A proline set within a helix, between a tyrosine and a phenylalanine, marks this site on Pseudomonas SecB, a preprotein translocase subunit. The binder is a 65-residue miniprotein with three helices. Every complex here is a computed model, and every binding outcome a prediction rather than a measurement.

Target: MKINIIDSRVTELYFSPSKIDGSTEEMNESLKGSATFKARVEFSEKNFFVVFALTLHLDEEVVIKLGYKSRFETDNEIDEEFKSSNFPYVNAPAIAYPFLRAFVANITLSSGYAPVMLPSVNFVAMKDKVMAESGR

Starting binder: VTEREFAREQIDAALEALSTKDAIEFLRDLIEVYRQARGSPKLRPVAEDFIEEAEQRLAALEAQQ

The two are predicted to dock like this:
């Protein structure tokens, strides 16, 4: 099976005052300041999507809430063997993540803040969490 | 952290928990996808750093077999 990364798209962007829907801040040891980070996978015929959800607090006044969806295309129909493999939950998130990191650095800098450089993420260690978020 | 250092750290973090066999497979998969991604101007700079770091590690692991 050949797998190509085709594109990445912002699906949600809220960049505004720190209070969103009354939610409390969360700390992630891999990220500076208050942040949450989740990844999940969606499947559709010959496509699968790595979906990142990031909430990042830049300072006391500003938060980013970001949905970021990367599309992978396969040359054959996606079957249950593939959906049960490591690739969609480990390899694909690892391949897609650098593009999210680049976007975050660009949008923070271009918006007049110090650029935020997301840290590396061990997707092998996150596999079970990514699978659970994907309904698997 | 430079873009090359990030690529190095990202790959090494994934490899720490993998057997030699699984690490080789991971690296081959990553290289194959990123070689295709090089065809896109938007994806190329990231892809090139990752290919270089992954190829170095793959060569080292294959020499151990």
């Amino acid at each position: 099976m050949k797998i190509n990364i085709i594109d990445s798209r912002v699906t949600e962007l809220y960049f505004s005052p720190s209070k969103i829907d009354g939610s409390t801040e969360e700390m992630n040891e891999s990220l500076k300041g208050s942040a949450t980070f989740k990844a999940r996978v969606e499947f559709s015929e010959k496509n699968f999507f790595v979906v990142f959800a990031l909430t990042l607090h830049l300072d006391e006044e500003v938060v980013i809430k970001l949905g970021y969806k990367s599309r992978f295309e396969t040359d054959n129909e996606i079957d249950e063997e593939f959906k049960s493999s490591n690739f969609p939950y480990v390899n694909a998130p690892a391949i897609a993540y650098p593009f999210l990191r680049a976007f975050v650095a660009n949008i923070t800098l271009s918006s007049g803040y110090a650029p935020v450089m997301l840290p590396s993420v061990n997707f092998v260690a996150m596999k079970d969490k990514v699978m659970a978020e994907s309904g698997r | 952290v430079t873009e090359r250092e990030f690529a190095r750290e990202q790959i090494d973090a994934a490899l720490e928990a993998l057997s030699t066999k699984d690490a080789i497979e991971f690296l081959r998969d990553l290289i194959e996808v990123y070689r295709q991604a090089r065809g896109s101007p938007k994806l190329r700079p990231v892809a090139e750093d990752f290919i270089e770091e992954a190829e170095q590690r793959l060569a080292a692991l294959e020499a151990q077999q």

Each swap alters the binder and is judged against the working design, the best so far.

## Design 1

Q: Loop residue Ala17 rests on target Val124, and Ala37 in helix 2 grazes target Ile5. What does p.Ala17Gly + p.Ala37Lys do?

A: The pair is predicted to be severely damaging. Lys37 reaches target Phe99, but Gly17 has no steady partner, and binder Gln10, Asp29 and Gln36 lose contacts. Either swap could be responsible.

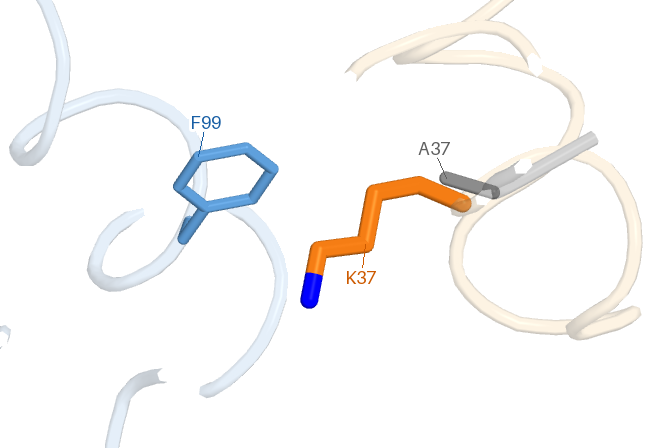
p.Ala37Lys near target Phe99, old binder overlaid on the new pose, with the old side chain gray, the new orange and the target blue. Each close-up shows one of several predicted models, with close polar atoms joined by dashes; some don't hold up in repeat predictions, and the text doesn't count them.

## Design 2

Q: Ala14 in helix 1 skims target Asn122 and Val124, while Phe26 in helix 2 lies against target Asn91 and Ala94. How does p.Ala14Val + p.Phe26Asn fare?

A: It is predicted to be very damaging. The binder cannot be placed reliably. Losing the aromatic ring may matter, but the swaps are not separated.

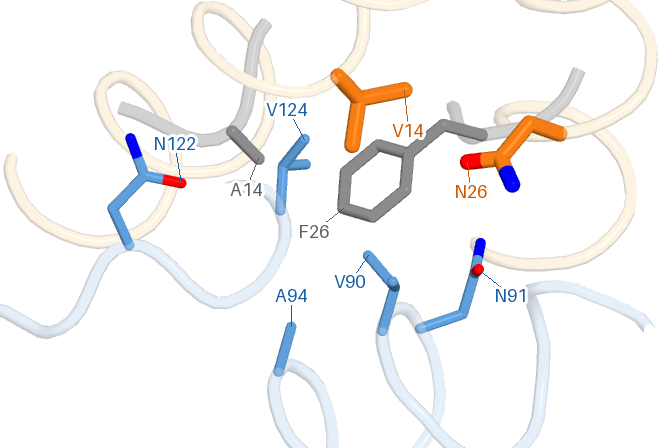
p.Ala14Val + p.Phe26Asn with target Val90, Asn91, Ala94, Asn122 and Val124.

## Design 3

Q: Glu3 in helix 1 forms a salt bridge with target Arg101. What follows from p.Glu3Met?

A: This swap is predicted to be severely damaging, leaving the binder's position uncertain. Neutral methionine cannot pair with arginine's charge, so the bridge probably helps anchor the helix.

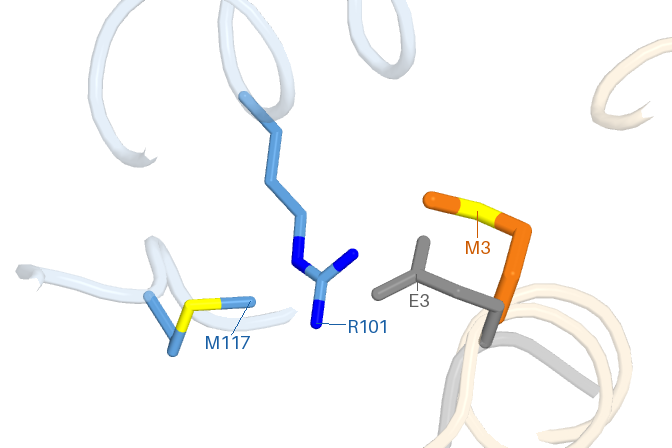
p.Glu3Met overlaid on the earlier pose, near target Arg101 and Met117.

## Design 4

Q: Glu9 in helix 1 only brushes target Ser120. Does p.Glu9Gln matter?

A: Removing the charge is predicted to be damaging. Gln9 brushes the same serine, so the contacts do not explain why.

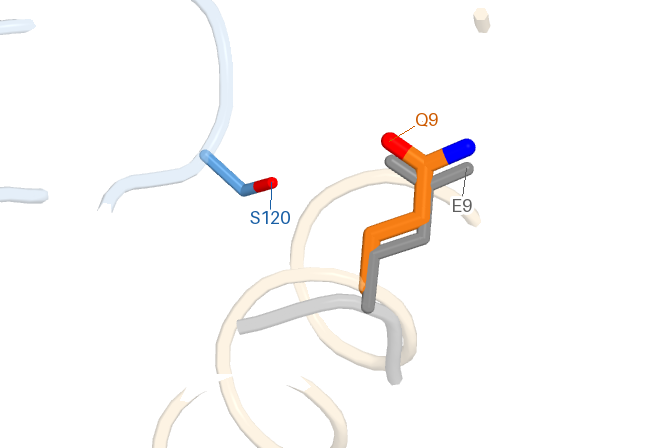
p.Glu9Gln beside target Ser120.

## Design 5

Q: Terminal Val1 grazes target Arg101, and Val46 in helix 3 sits on target Pro98 and Phe99. What about p.Val1Met + p.Val46Ile?

A: The pair is predicted to be strongly advantageous and joins the working design. Both positions keep their partners. Isoleucine's extra carbon may fill the nonpolar patch better, though neither swap can be credited alone.

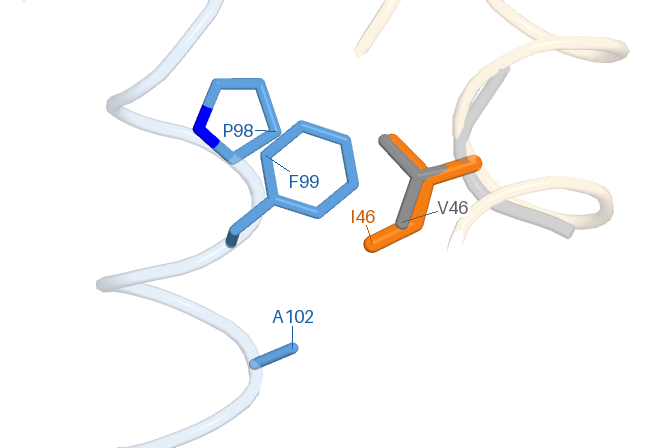
p.Val46Ile with target Pro98, Phe99 and Ala102.

## Design 6

Q: Leu30 in helix 2 lightly touches target Ile95. What happens with p.Leu30Lys?

A: Lysine is predicted to be very damaging. It meets Ile95 and hydrogen-bonds to the target's Ala94 backbone, but binder Gln10 and Ala13 lose their backbone hydrogen bonds. A charge in these nonpolar surroundings may unsettle helix 1.

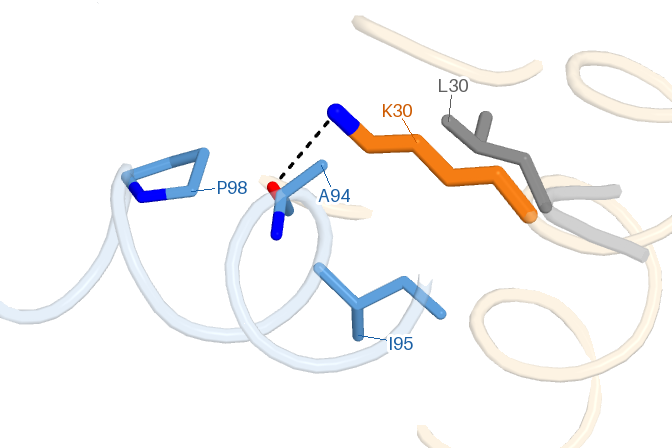
p.Leu30Lys with target Ala94, Ile95 and Pro98.

## Design 7

Q: Ala17 touches target Val124. Tyr34 in helix 2 contacts target Ile95 and Phe99 and hydrogen-bonds to the Ile95 backbone. How does p.Ala17Gly + p.Tyr34Ser do?

A: Together they are predicted to be severely damaging, and no dependable placement emerges. Serine probably cannot span tyrosine's space, though the flexible glycine may contribute.

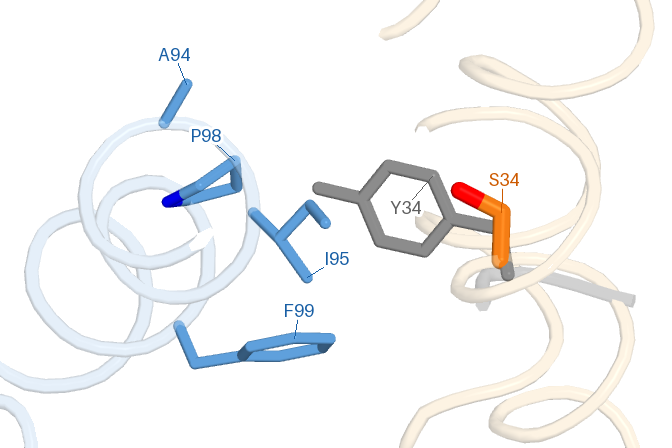
p.Tyr34Ser overlaid on the earlier pose, near target Ile95 and Phe99.

## Design 8

Q: Ala14 has only glancing contact with target Asn122 and Val124. What does p.Ala14Gln bring?

A: Glutamine is predicted to be advantageous and is carried forward. It nestles against target Ala94 and Phe123 and hydrogen-bonds to the backbone at Val121 and Phe123. These bonds likely outweigh binder Ala17's lost contact with target Val124.

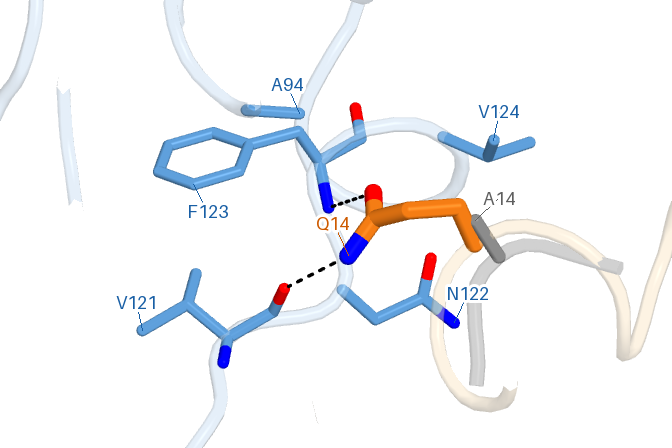
p.Ala14Gln with target Ala94, Val121 and Phe123.

## Design 9

Q: Gln10 in helix 1 leans on target Ser120 and hydrogen-bonds to the target's Val121 backbone. What comes of p.Gln10Phe?

A: It is predicted to be tolerated, changing little, and Gln10 stays. The ring meets target Ala94, Tyr97, Ser120 and Phe123, apparently offsetting the missing bond and contacts lost by binder Phe6, Ala13 and Gln14.

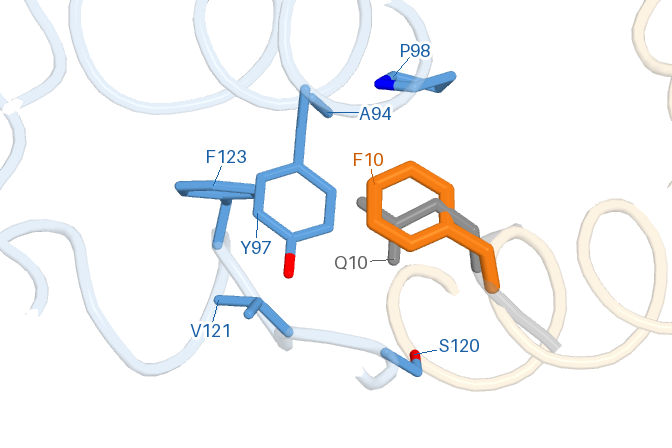
p.Gln10Phe with target Ala94, Tyr97, Ser120 and Phe123.

## Design 10

Q: Gln14 touches target Ala94 and Phe123 and bonds to the target's loop backbone. How does p.Gln14Ser compare?

A: Serine is predicted to be damaging. It only skims target Ala94, Val121, Asn122 and Val124. Although polar, it seems too short to make glutamine's bonds.

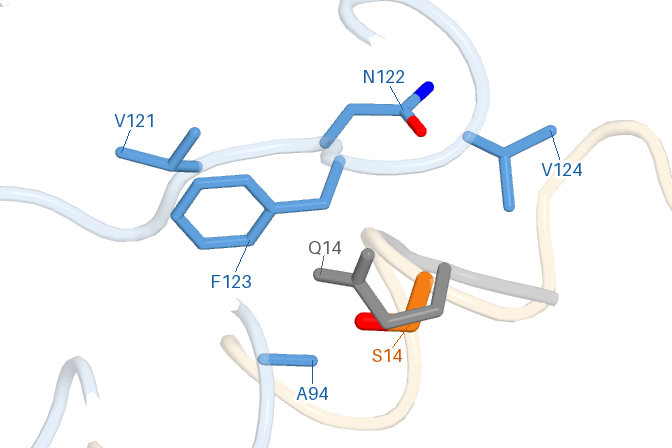
p.Gln14Ser with target Ala94, Val121, Asn122, Phe123 and Val124.

## Design 11

Q: Glu3 pairs with target Arg101, and Phe26 covers target Asn91 and Ala94. What does p.Glu3Trp + p.Phe26Met do?

A: The combination is predicted to be very damaging. Trp3 lies against target Pro98, Arg101 and Ala102 without a salt bridge, and Met26 keeps only Asn91. This fits a need for charge at position 3, but either swap could contribute.

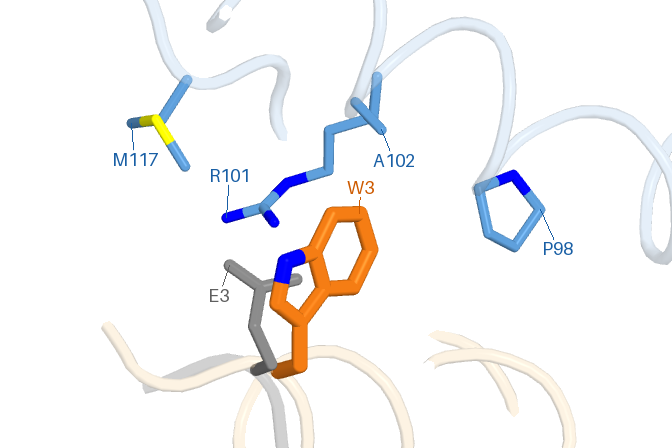
p.Glu3Trp with target Pro98, Arg101 and Ala102.

## Design 12

Q: Tyr34 spans target Ile95 and Phe99 and bonds to the backbone there. What about p.Tyr34Glu?

A: The swap is predicted to be severely damaging, with no trustworthy model of the complex. Glutamate probably suits this oily patch poorly and cannot normally donate tyrosine's hydrogen bond.

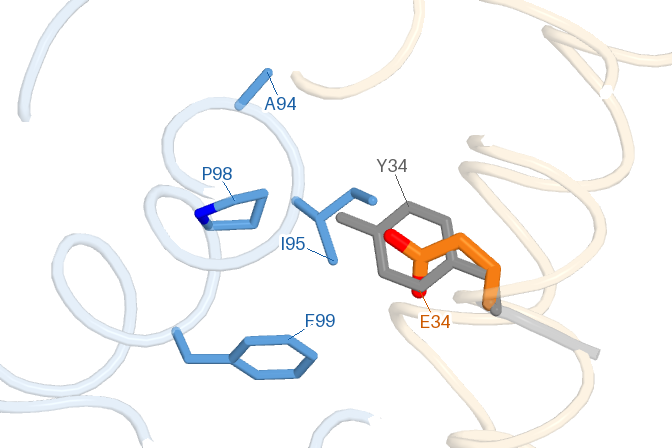
p.Tyr34Glu overlaid on the earlier pose, near target Ile95 and Phe99.

## Design 13

Q: Val33 in helix 2 sits against target Ile5 and Ile95. How does p.Val33Gln fare?

A: It is predicted to be very damaging. Gln33 hydrogen-bonds to the target backbone at Ile3 and Ile5 and touches Ile3, Asn4 and Ile95. The bonds may not repay burying a polar group among isoleucines.

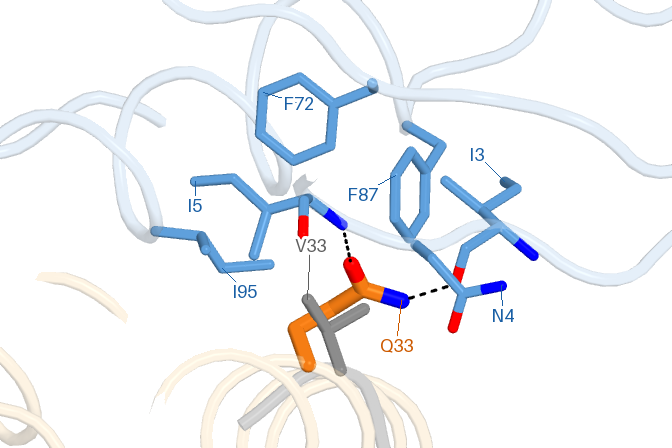
p.Val33Gln with target Ile3, Asn4, Ile5 and Ile95.

## Design 14

Q: Tyr34 offers target Ile95 and Phe99 a ring, and the Ile95 backbone a hydroxyl. What follows from p.Tyr34Ile?

A: Isoleucine is predicted to be severely damaging. It touches both residues but loses the hydrogen bond, and binder Phe6 leaves target Pro98. Taken with serine and glutamate, this suggests a need for both bulk and a donor.

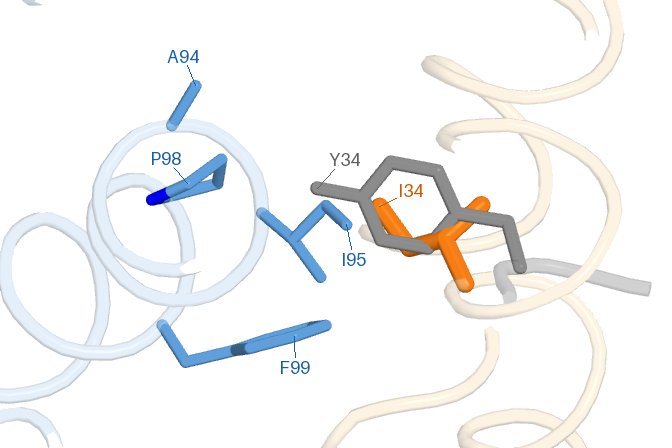
p.Tyr34Ile with target Ile95, Pro98 and Phe99.

## Design 15

Q: Leu43 in helix 3 rests on target Phe99. What does p.Leu43Met change?

A: Methionine is predicted to be advantageous and enters the working design. It keeps Phe99 and adds target Ile5, probably because its longer, flexible chain can reach both.

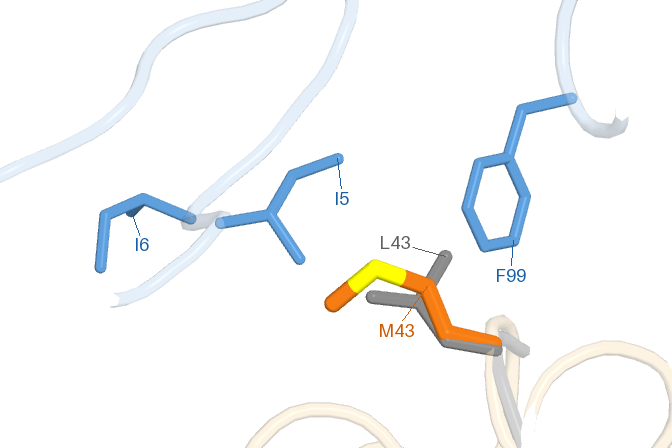
p.Leu43Met with target Ile5, Ile6 and Phe99.

## Design 16

Q: Gln36 in helix 2 touches and hydrogen-bonds to target Asn4. What happens with p.Gln36Glu?

A: With no clear change, it is predicted to be tolerated, and Gln36 stays. Glu36 loses the bond but touches target Asn4 and Lys2, whose positive charge may compensate.

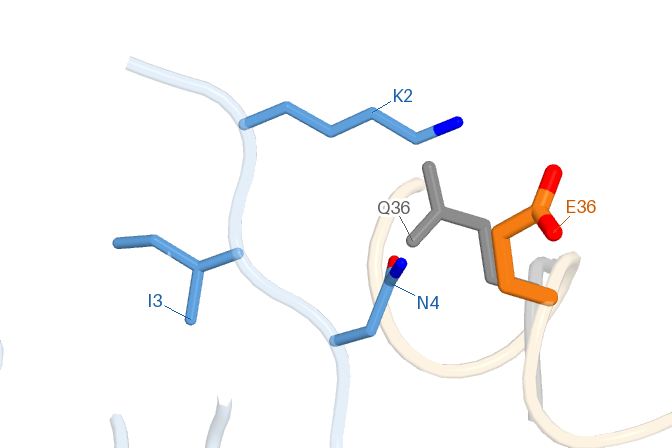
p.Gln36Glu with target Lys2, Ile3 and Asn4.

## The final binder

The best design carries p.Val1Met + p.Ala14Gln + p.Leu43Met + p.Val46Ile. It is predicted to be far better than the start, with a confidently modelled interface.

Final binder: MTEREFAREQIDAQLEALSTKDAIEFLRDLIEVYRQARGSPKMRPIAEDFIEEAEQRLAALEAQQ

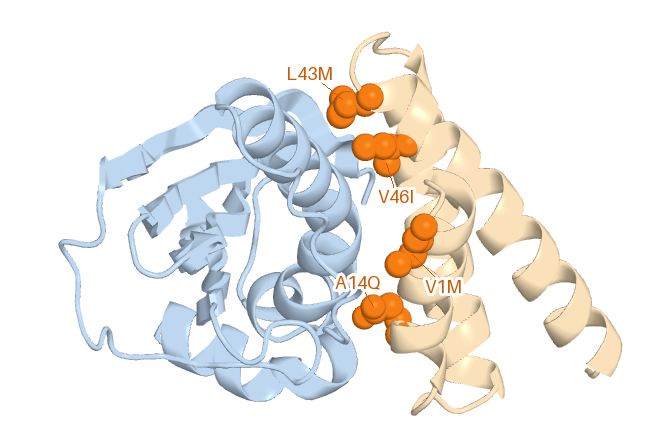
The final complex, target pale blue and binder pale orange, with changed side chains as orange spheres.

## What the target wants

The predictions favor nonpolar cover for target Ile5, Ile95, Pro98 and Phe99, supplied by binder Phe6, Val33, Met43, Ile46 and Phe50. At binder position 34 they favor tyrosine, with both ring and hydroxyl. Binder Phe26 covers target Asn91 and Ala94, though it is never swapped alone.

Around this patch they favor specific polar partners: binder Glu3 for target Arg101, and a long amide at binder position 14 for the target's Val121 and Phe123 backbone. Binder positions 10 and 36 allow more choice, accepting phenylalanine and glutamate respectively.

They disfavor neutralizing binder Glu3 or Glu9, shortening Gln14, replacing Tyr34, and putting lysine at position 30 or glutamine at 33, even when that adds hydrogen bonds.